# Fitting a minibinder to a greasy patch with a charged rim

This site poses two chemical problems at once. It has exposed nonpolar side chains that a binder can cover, and beside them lie charged groups that are costly to pull out of water unless they receive polar partners. The target is a diphosphoinositol-polyphosphate diphosphatase from Streptophytina, possibly just one domain of it, and the binder is a 67-residue minibinder. All the structures and binding changes here come from computation, and none has been observed experimentally.

Target: MVDNGIFRSGFPNSTNFSFLQSLSLRSIIYLCPEPYPEANTDFLMANGIQLYQFGIDGAKEPFVNIPEDTIREALKVVIDARNHPLLIHCKRGKHRTGCLVGCLRKLQRWCLTSVFDEYQRFAAAKARISDQRFMELFDTSSFKHLPMPFSCSKR

Starting binder: EITLEEALSFFHNKALQRIFREYAEEYLRENGSGRMSAATFQELLMKAYEEFLRRPPSEEDSDDEDD

The two are predicted to dock like this:
Amino acid sequence: MVDNGIFRSGFPNSTNFSFLQSLSLRSIIYLCPEPYPEANTDFLMANGIQLYQFGIDGAKEPFVNIPEDTIREALKVVIDARNHPLLIHCKRGKHRTGCLVGCLRKLQRWCLTSVFDEYQRFAAAKARISDQRFMELFDTSSFKHLPMPFSCSKR
Amino acid sequence: EITLEEALSFFHNKALQRIFREYAEEYLRENGSGRMSAATFQELLMKAYEEFLRRPPSEEDSDDEDD
Repeated sequence: MVDNGIFRSGFPNSTNFSFLQSLSLRSIIYLCPEPYPEANTDFLMANGIQLYQFGIDGAKEPFVNIPEDTIREALKVVIDARNHPLLIHCKRGKHRTGCLVGCLRKLQRWCLTSVFDEYQRFAAAKARISDQRFMELFDTSSFKHLPMPFSCSKR
Repeated sequence: EITLEEALSFFHNKALQRIFREYAEEYLRENGSGRMSAATFQELLMKAYEEFLRRPPSEEDSDDEDD
């Protein structure tokens, strides 16, 4: 769990749907470029859950390219409380999800050490320097006039 | 309401799952139930998440293939 009303995970499947229904999700942010599977789409439609797809290729280093504009648009959805409760996921919930969550922590004014620590706890041995560089360089100035759903400065 | 098994199946991080299981098992034992509300799940998850970040990283954190 990232914050109240904001969850993160790997790819949910049909064995998770009953559990997800219990969370009363309003939206899901899906960070993979592939079409959302039919079973997952049917589940969302049956429960009135809005899908926001921001496809980011799951390439490996040195071919990692994280599109800043895509992350920026996804982040706008995350910070809008009307979309909560919300789930962020990609394939494994580590790299692409970790980049988005790390950028959210920058908006919350976490120091970079804390941002990297959280990312590394989920990515572990698979942590990528390119992901951390992306989070370090991500410009938050376009958000400084937007309302935030929660307090800044957590760590 | 949510069973422990349903909640645990949602976790992809083994270290966080283990910490959550500890909190959840204590709660369910005290309440004599095999189920928890969504609100209770979120409370226990927040506790587990705070503990997870407080503990040193462990070998249990590395497990799966890349995206």

The binder's first and third helices cover target M1, F7, F19, L20, L23 and F122. The end of helix 3 meets target E118 and R121, and an acidic tail reaches toward a basic cluster around target R92. Each step is compared with the parent, the best design up to that point. Substitutions always refer to the binder.

## 1. F10L + D67L

In the presence of F10L + D67L, predicted binding appears diminished. In the parent, F10 in helix 1 rests against target S9, F19 and L20, while the terminal D67 forms a salt bridge with target R96 and a hydrogen bond to the R92 backbone. The variant cannot be placed reliably, so its contacts are unknown. Losing either the ring or the charge could be responsible.

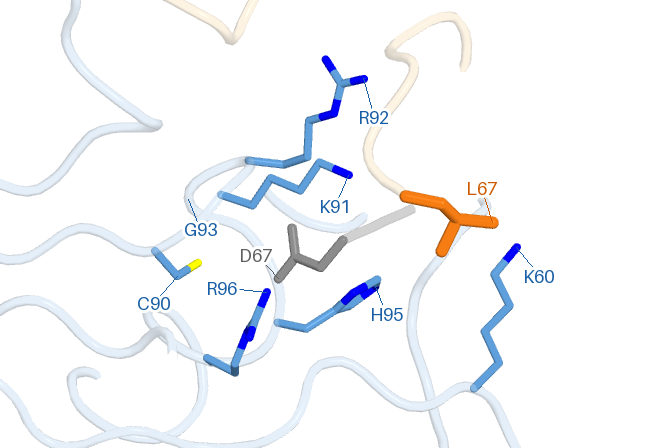
D67L laid onto the parent's pose near target K91, R92 and R96, with the old side chain gray, the new one orange and target residues blue. Each close-up shows one of several predicted models, with close polar atoms joined by dashes; some don't hold up in repeat predictions, and the text doesn't count them.

## 2. H12F + E65D

The H12F + E65D pair is predicted to be neutral for affinity. Loop residue 12 shifts from target G10 to S9. The shorter D65 gives up a salt bridge with target R92 and only grazes K94, and the tail also loses its bridges to target K126 and R96. These solvent-exposed ion pairs may be worth little, unless F12 is compensating.

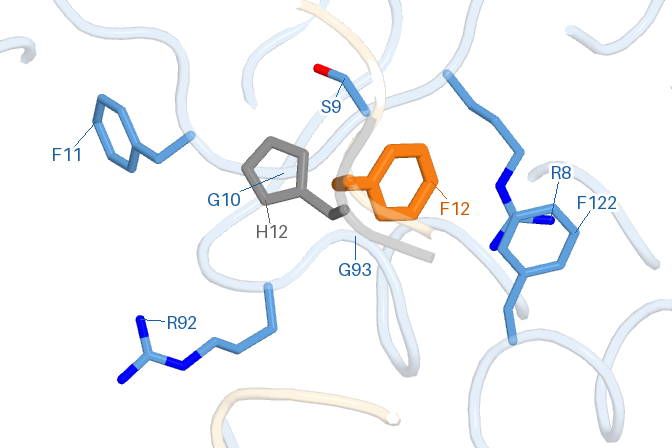
H12F beside target S9 and G10.

## 3. S9D + F10L

Next is S9D + F10L, and predicted affinity worsens. The parent's S9, in helix 1, only brushes target N16, whereas F10 fills the space by target F19 and L20. No dependable binding geometry emerges. F10L is common to this step and step 1, which casts suspicion on the smaller leucine without isolating it.

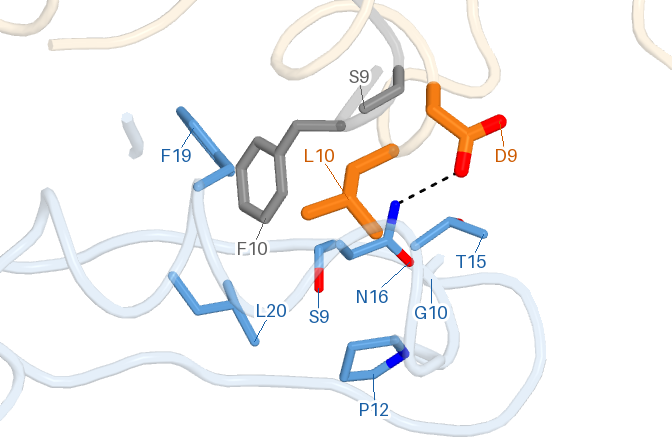
S9D + F10L near target N16, F19 and L20.

## 4. E6A + R55M

With E6A + R55M, modelled binding appears unaffected. Position 6 in helix 1 stays at the fringe of target F19. Loop residue 55 hydrogen-bonds to target R121 through its backbone, which methionine does as well as arginine. Binder N13 picks up target F122, while P57 slips off R121. Neither original side chain seems essential.

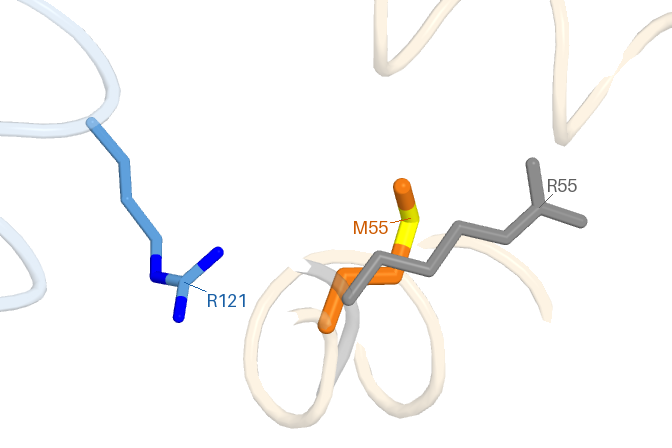
R55M next to target R121.

## 5. A7K + L53M

The A7K + L53M pair reduces predicted affinity, and the model finds no convincing complex. The parent's L53, in helix 3, lies against target E118 and R121 and offers R121 a backbone hydrogen bond. A flexible methionine may fit less snugly there. Alternatively, lysine may be too bulky where A7 skims target F19.

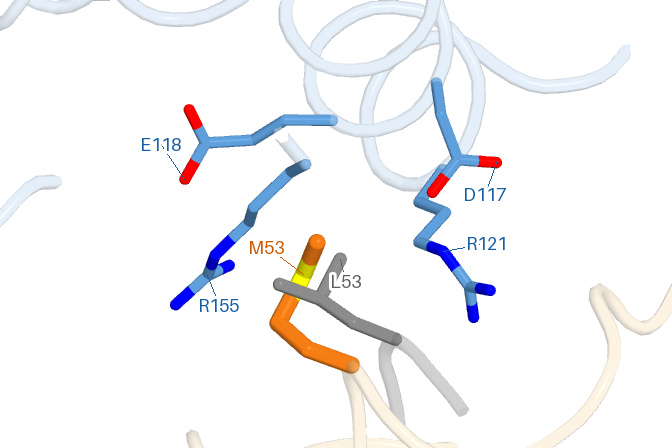
L53M near target E118 and R121.

## 6. L53W + D66E

For L53W + D66E, the predicted affinity is worse. Tryptophan needs much more room than leucine beside target E118 and R121. Glutamate keeps the charge with which D66 pairs with target K60 and K126, but moves it outward. Crowding at 53 is plausible, though the placement is too uncertain to confirm it.

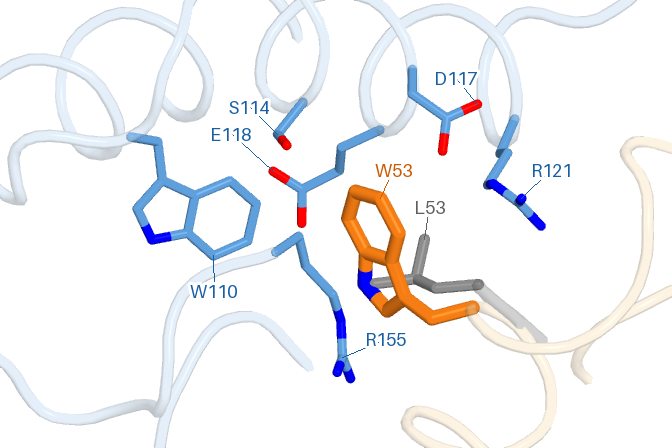
L53W among target W110, E118 and R121.

## 7. L53P + D61R

In the presence of L53P + D61R, computed binding appears diminished, again without a trustworthy pose. Proline lacks an amide hydrogen and could distort the helical turn that binds target R121. In the tail, D61 only brushes target R121 and A124, but reversing its charge could add repulsion from that arginine.

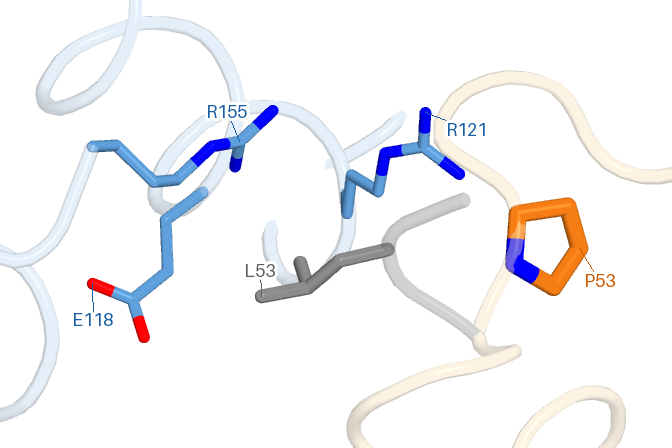
L53P laid onto the parent's pose beside target E118 and R121.

## 8. E6T + A7G

The E6T + A7G pair is predicted to reduce affinity, and the binder's position becomes uncertain. Both original residues make only glancing contact around target F19, so their contacts explain little. Threonine and glycine are poorer helix formers than glutamate and alanine, and together they may loosen the helix that carries F10.

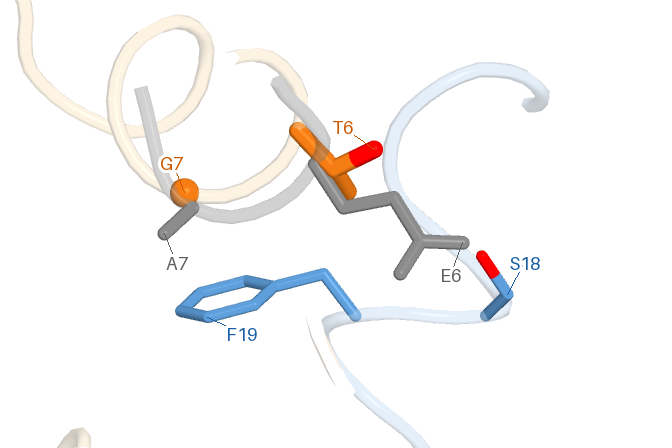
E6T + A7G near target S18 and F19.

## 9. S9D + L45Y

With S9D + L45Y, predicted affinity improves. D9 hydrogen-bonds to target T15 and N16, where serine made only a faint contact. In helix 3, Y45 retains leucine's packing against target M1 and F7 and adds a hydrogen bond to the M1 backbone. Binder F10 also reaches target L87, and binder L16 reaches target F122.

Tyrosine suits a greasy surface with a backbone polar group at its edge, although the two substitutions share the credit. The result also suggests that F10L was the trouble in step 3. Both substitutions enter the new parent.

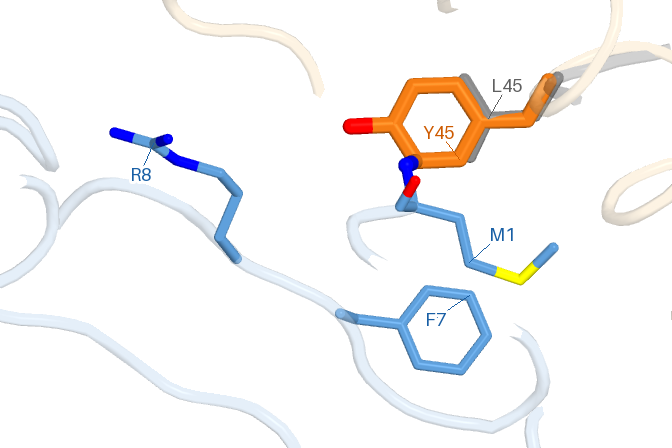
L45Y against target M1 and F7.

## 10. F41M + Y49K

In the presence of F41M + Y49K, predicted binding appears greatly diminished. Two helix 3 rings go at once: F41 covers target F7, F19 and L23, while Y49 spans target M1, E118 and F122 and hydrogen-bonds to E118. Lysine could in principle pair with that glutamate, but it offers no flat face for packing. The variant has no reliable placement.

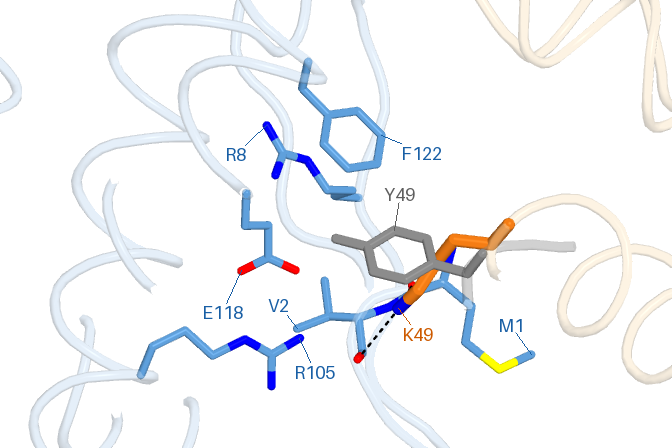
Y49K near target M1, E118 and F122.

## 11. L53I + R55D

The L53I + R55D pair reduces computed affinity. I53 touches target W110 instead of E118 and R121, and both positions lose their backbone hydrogen bonds to R121. D55 makes no lasting contact, despite having a charge that might attract arginine. Since M55 kept its bond in step 4, I suspect that isoleucine's branching or the new acid shifts the backbone here.

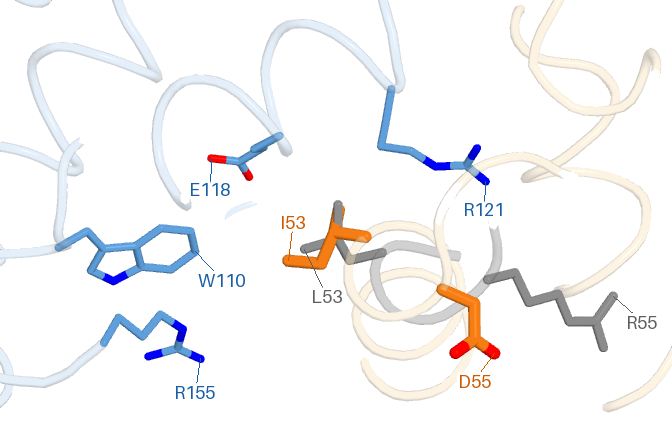
L53I + R55D around target W110, E118 and R121.

## 12. K14P + M46R

For K14P + M46R, predicted affinity is improved. Position 14 has no persistent target contact before or after. In helix 3, R46 merely grazes target M1 and N4, where methionine packed against M1, and binder Y49 loses its packing with target E118.

The contacts do not explain the gain. Proline is often comfortable at the start of a helix, so it may help organize helix 2. Both substitutions are carried forward.

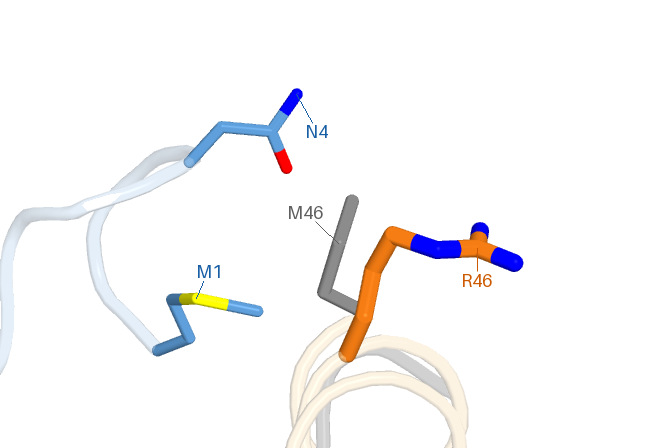
M46R beside target M1 and N4.

## 13. D9N + Y45F

With D9N + Y45F, modelled binding appears sharply diminished. N9 loses the hydrogen bond to target N16. F45 still lies against target M1 and F7, but without a hydroxyl it cannot bond to the M1 backbone, and binder Y49 loses contact with M1 too. These conservative changes remove polar contacts gained in step 9, suggesting that at least one of them matters a great deal.

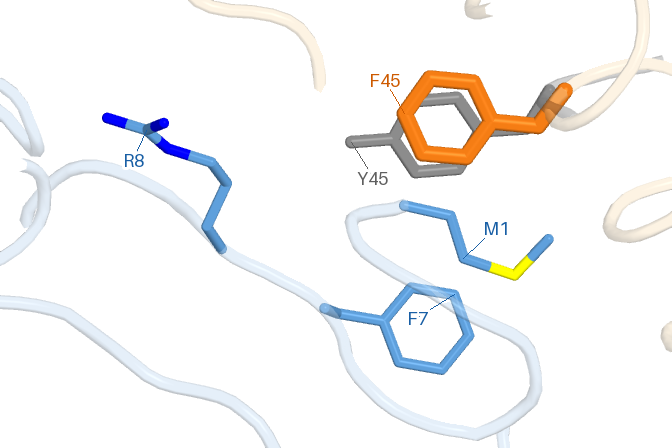
Y45F against target M1 and F7.

## 14. F10Y + Y49F

The F10Y + Y49F pair strongly reduces predicted affinity and leaves the pose unresolved. It adds a hydroxyl at position 10, in the largely nonpolar space by target F19, L20 and L87, and removes the one with which Y49 bonds to target E118. Either an unsatisfied buried hydroxyl or the missing bond could account for the drop.

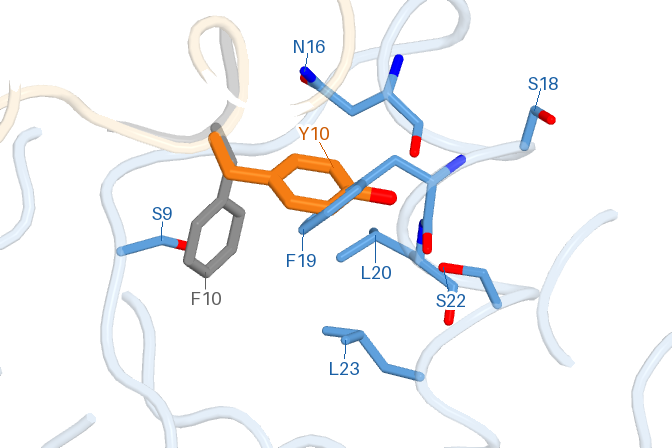
F10Y laid onto the parent's pose near target F19, L20 and L23.

## 15. F10V + L53I

Next comes F10V + L53I, with much worse predicted affinity and no credible pose. Valine is probably too short to span target F19, L20 and L87 as phenylalanine does. Isoleucine at 53 already accompanied the loss of the target R121 bond in step 11. Both also branch close to the backbone, which helices tend to dislike.

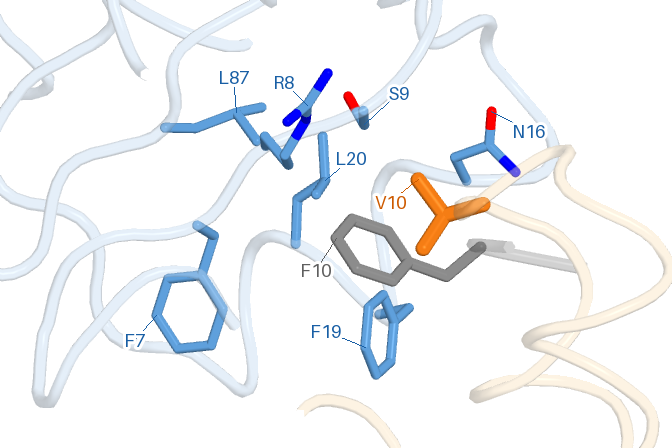
F10V near target F19, L20 and L87.

## 16. Q42R + P56G

In the presence of Q42R + P56G, predicted binding appears unaffected. R42, in helix 3, keeps glutamine's packing against target M1 and F7 and adds a hydrogen bond to the target L23 backbone. Target R121 gains a backbone bond from loop residue G56 and a salt bridge from binder D61, but loses hydrogen bonds with binder N13 and L53. The exchanges seem to cancel, and the parent stays.

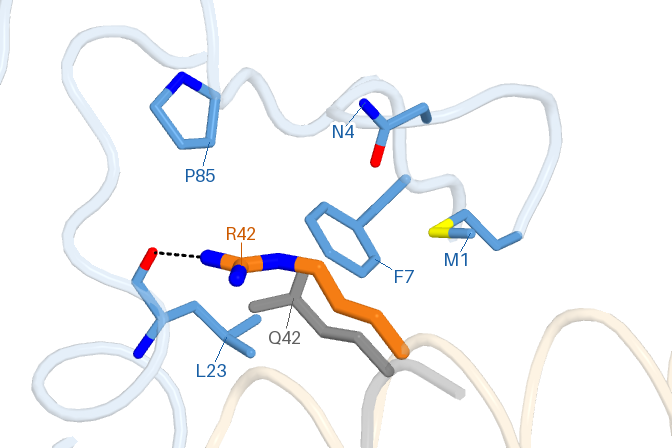
Q42R near target M1, F7 and L23.

## 17. Y49M + D61I

The Y49M + D61I pair is expected to reduce affinity sharply. M49 holds on to target F122 but loses M1 and the hydrogen bond to E118. Binder Y45 and F10 lose target F7 and L87 respectively, and a new bond from binder E6 to target S18 does not appear to compensate. Position 61 remains peripheral, near target A125, so losing the tyrosine is the likelier cause.

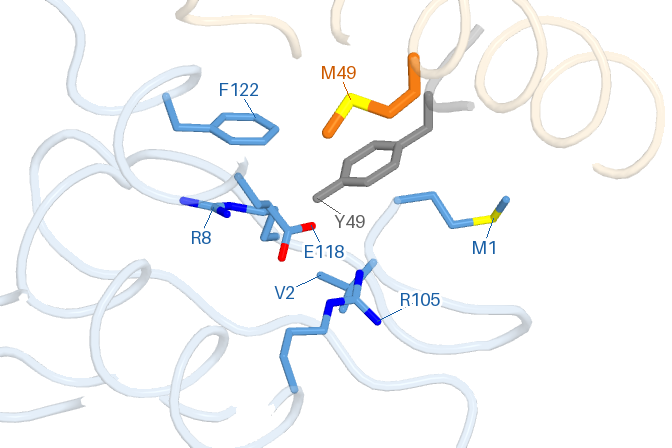
Y49M near target M1, E118 and F122.

## 18. L16F + R46K

For L16F + R46K, computed affinity is far worse. In helix 2, F16 fails to keep leucine's contact with target F122, and binder N13 loses that contact as well. K46 brushes target N4 but no longer M1. The larger ring may disturb the binder's own packing, though these modest contact changes hardly explain so large a drop.

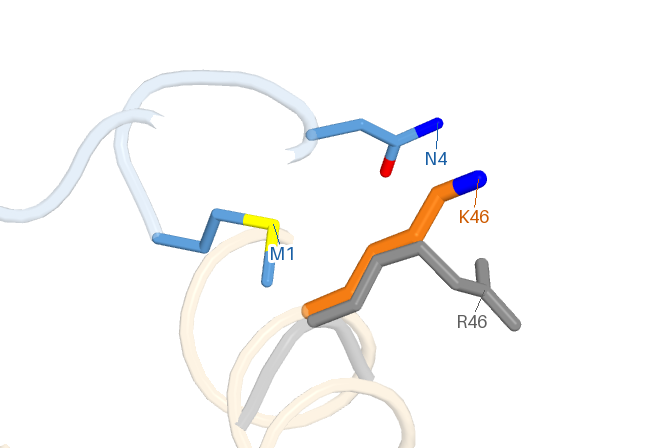
R46K beside target M1 and N4.

## 19. F11I + P57R

With F11I + P57R, predicted binding appears enhanced. P57 simply rested against target R121. R57 keeps that contact, lies along and hydrogen-bonds to target Q120, and forms a salt bridge with target D117. Its long chain and charged tip suit this rim well.

Position 11 has no stable target contact either way, but may contribute indirectly: binder E6, F10 and Y49 gain packing with target F19, F7 and V2 respectively. Some contacts go, including binder L16 with target F122. Both substitutions are kept.

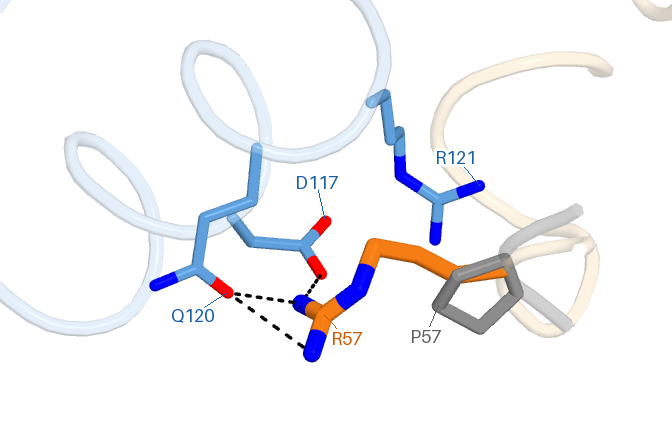
P57R with target D117, Q120 and R121.

## The resulting design

The best design overall comes from step 19 and carries S9D + F11I + K14P + L45Y + M46R + P57R. It is predicted to bind far better than the starting design, with a confidently modelled interface.

Final binder: EITLEEALDFIHNPALQRIFREYAEEYLRENGSGRMSAATFQELYRKAYEEFLRRPRSEEDSDDEDD

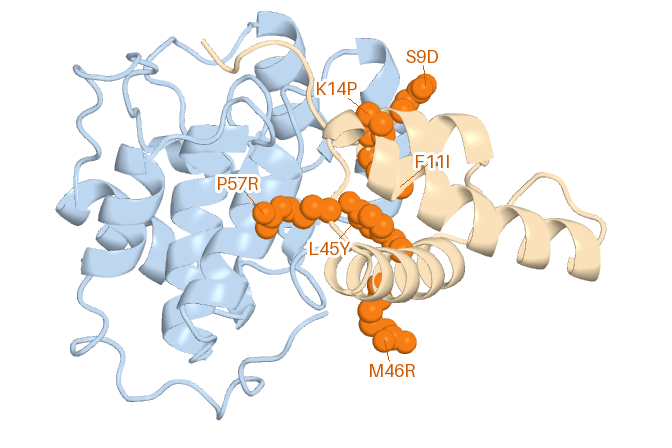
The final complex, with the target pale blue, the binder pale orange and side chains that differ from the start shown as orange spheres.

## What this target wants

The predictions favor aromatic cover for the greasy patch: phenylalanine at binder positions 10 and 41, over target F19 and its neighbors. At its edges they favor tyrosines that both pack and hydrogen-bond, with Y45 addressing target M1 and Y49 addressing target E118. Aspartate at 9 accompanies Y45 in a predicted gain, though its bond to target N16 is not evident in the final model.

On the charged rim, the predictions favor leucine at 53, a backbone at 52, 53 and 55 that can hydrogen-bond to target R121, and arginine at 57 reaching target D117 and Q120. I11, P14 and R46 belong to the favored design for less clear reasons, while the acidic tail can change partners with little apparent cost.

They argue against replacing F10, Y49 or L53, stripping the hydroxyl from Y45, enlarging L16, or putting poor helix formers into helix 1. Every substitution was tested with a partner, so these preferences are inferences, firmest where several different pairs agree.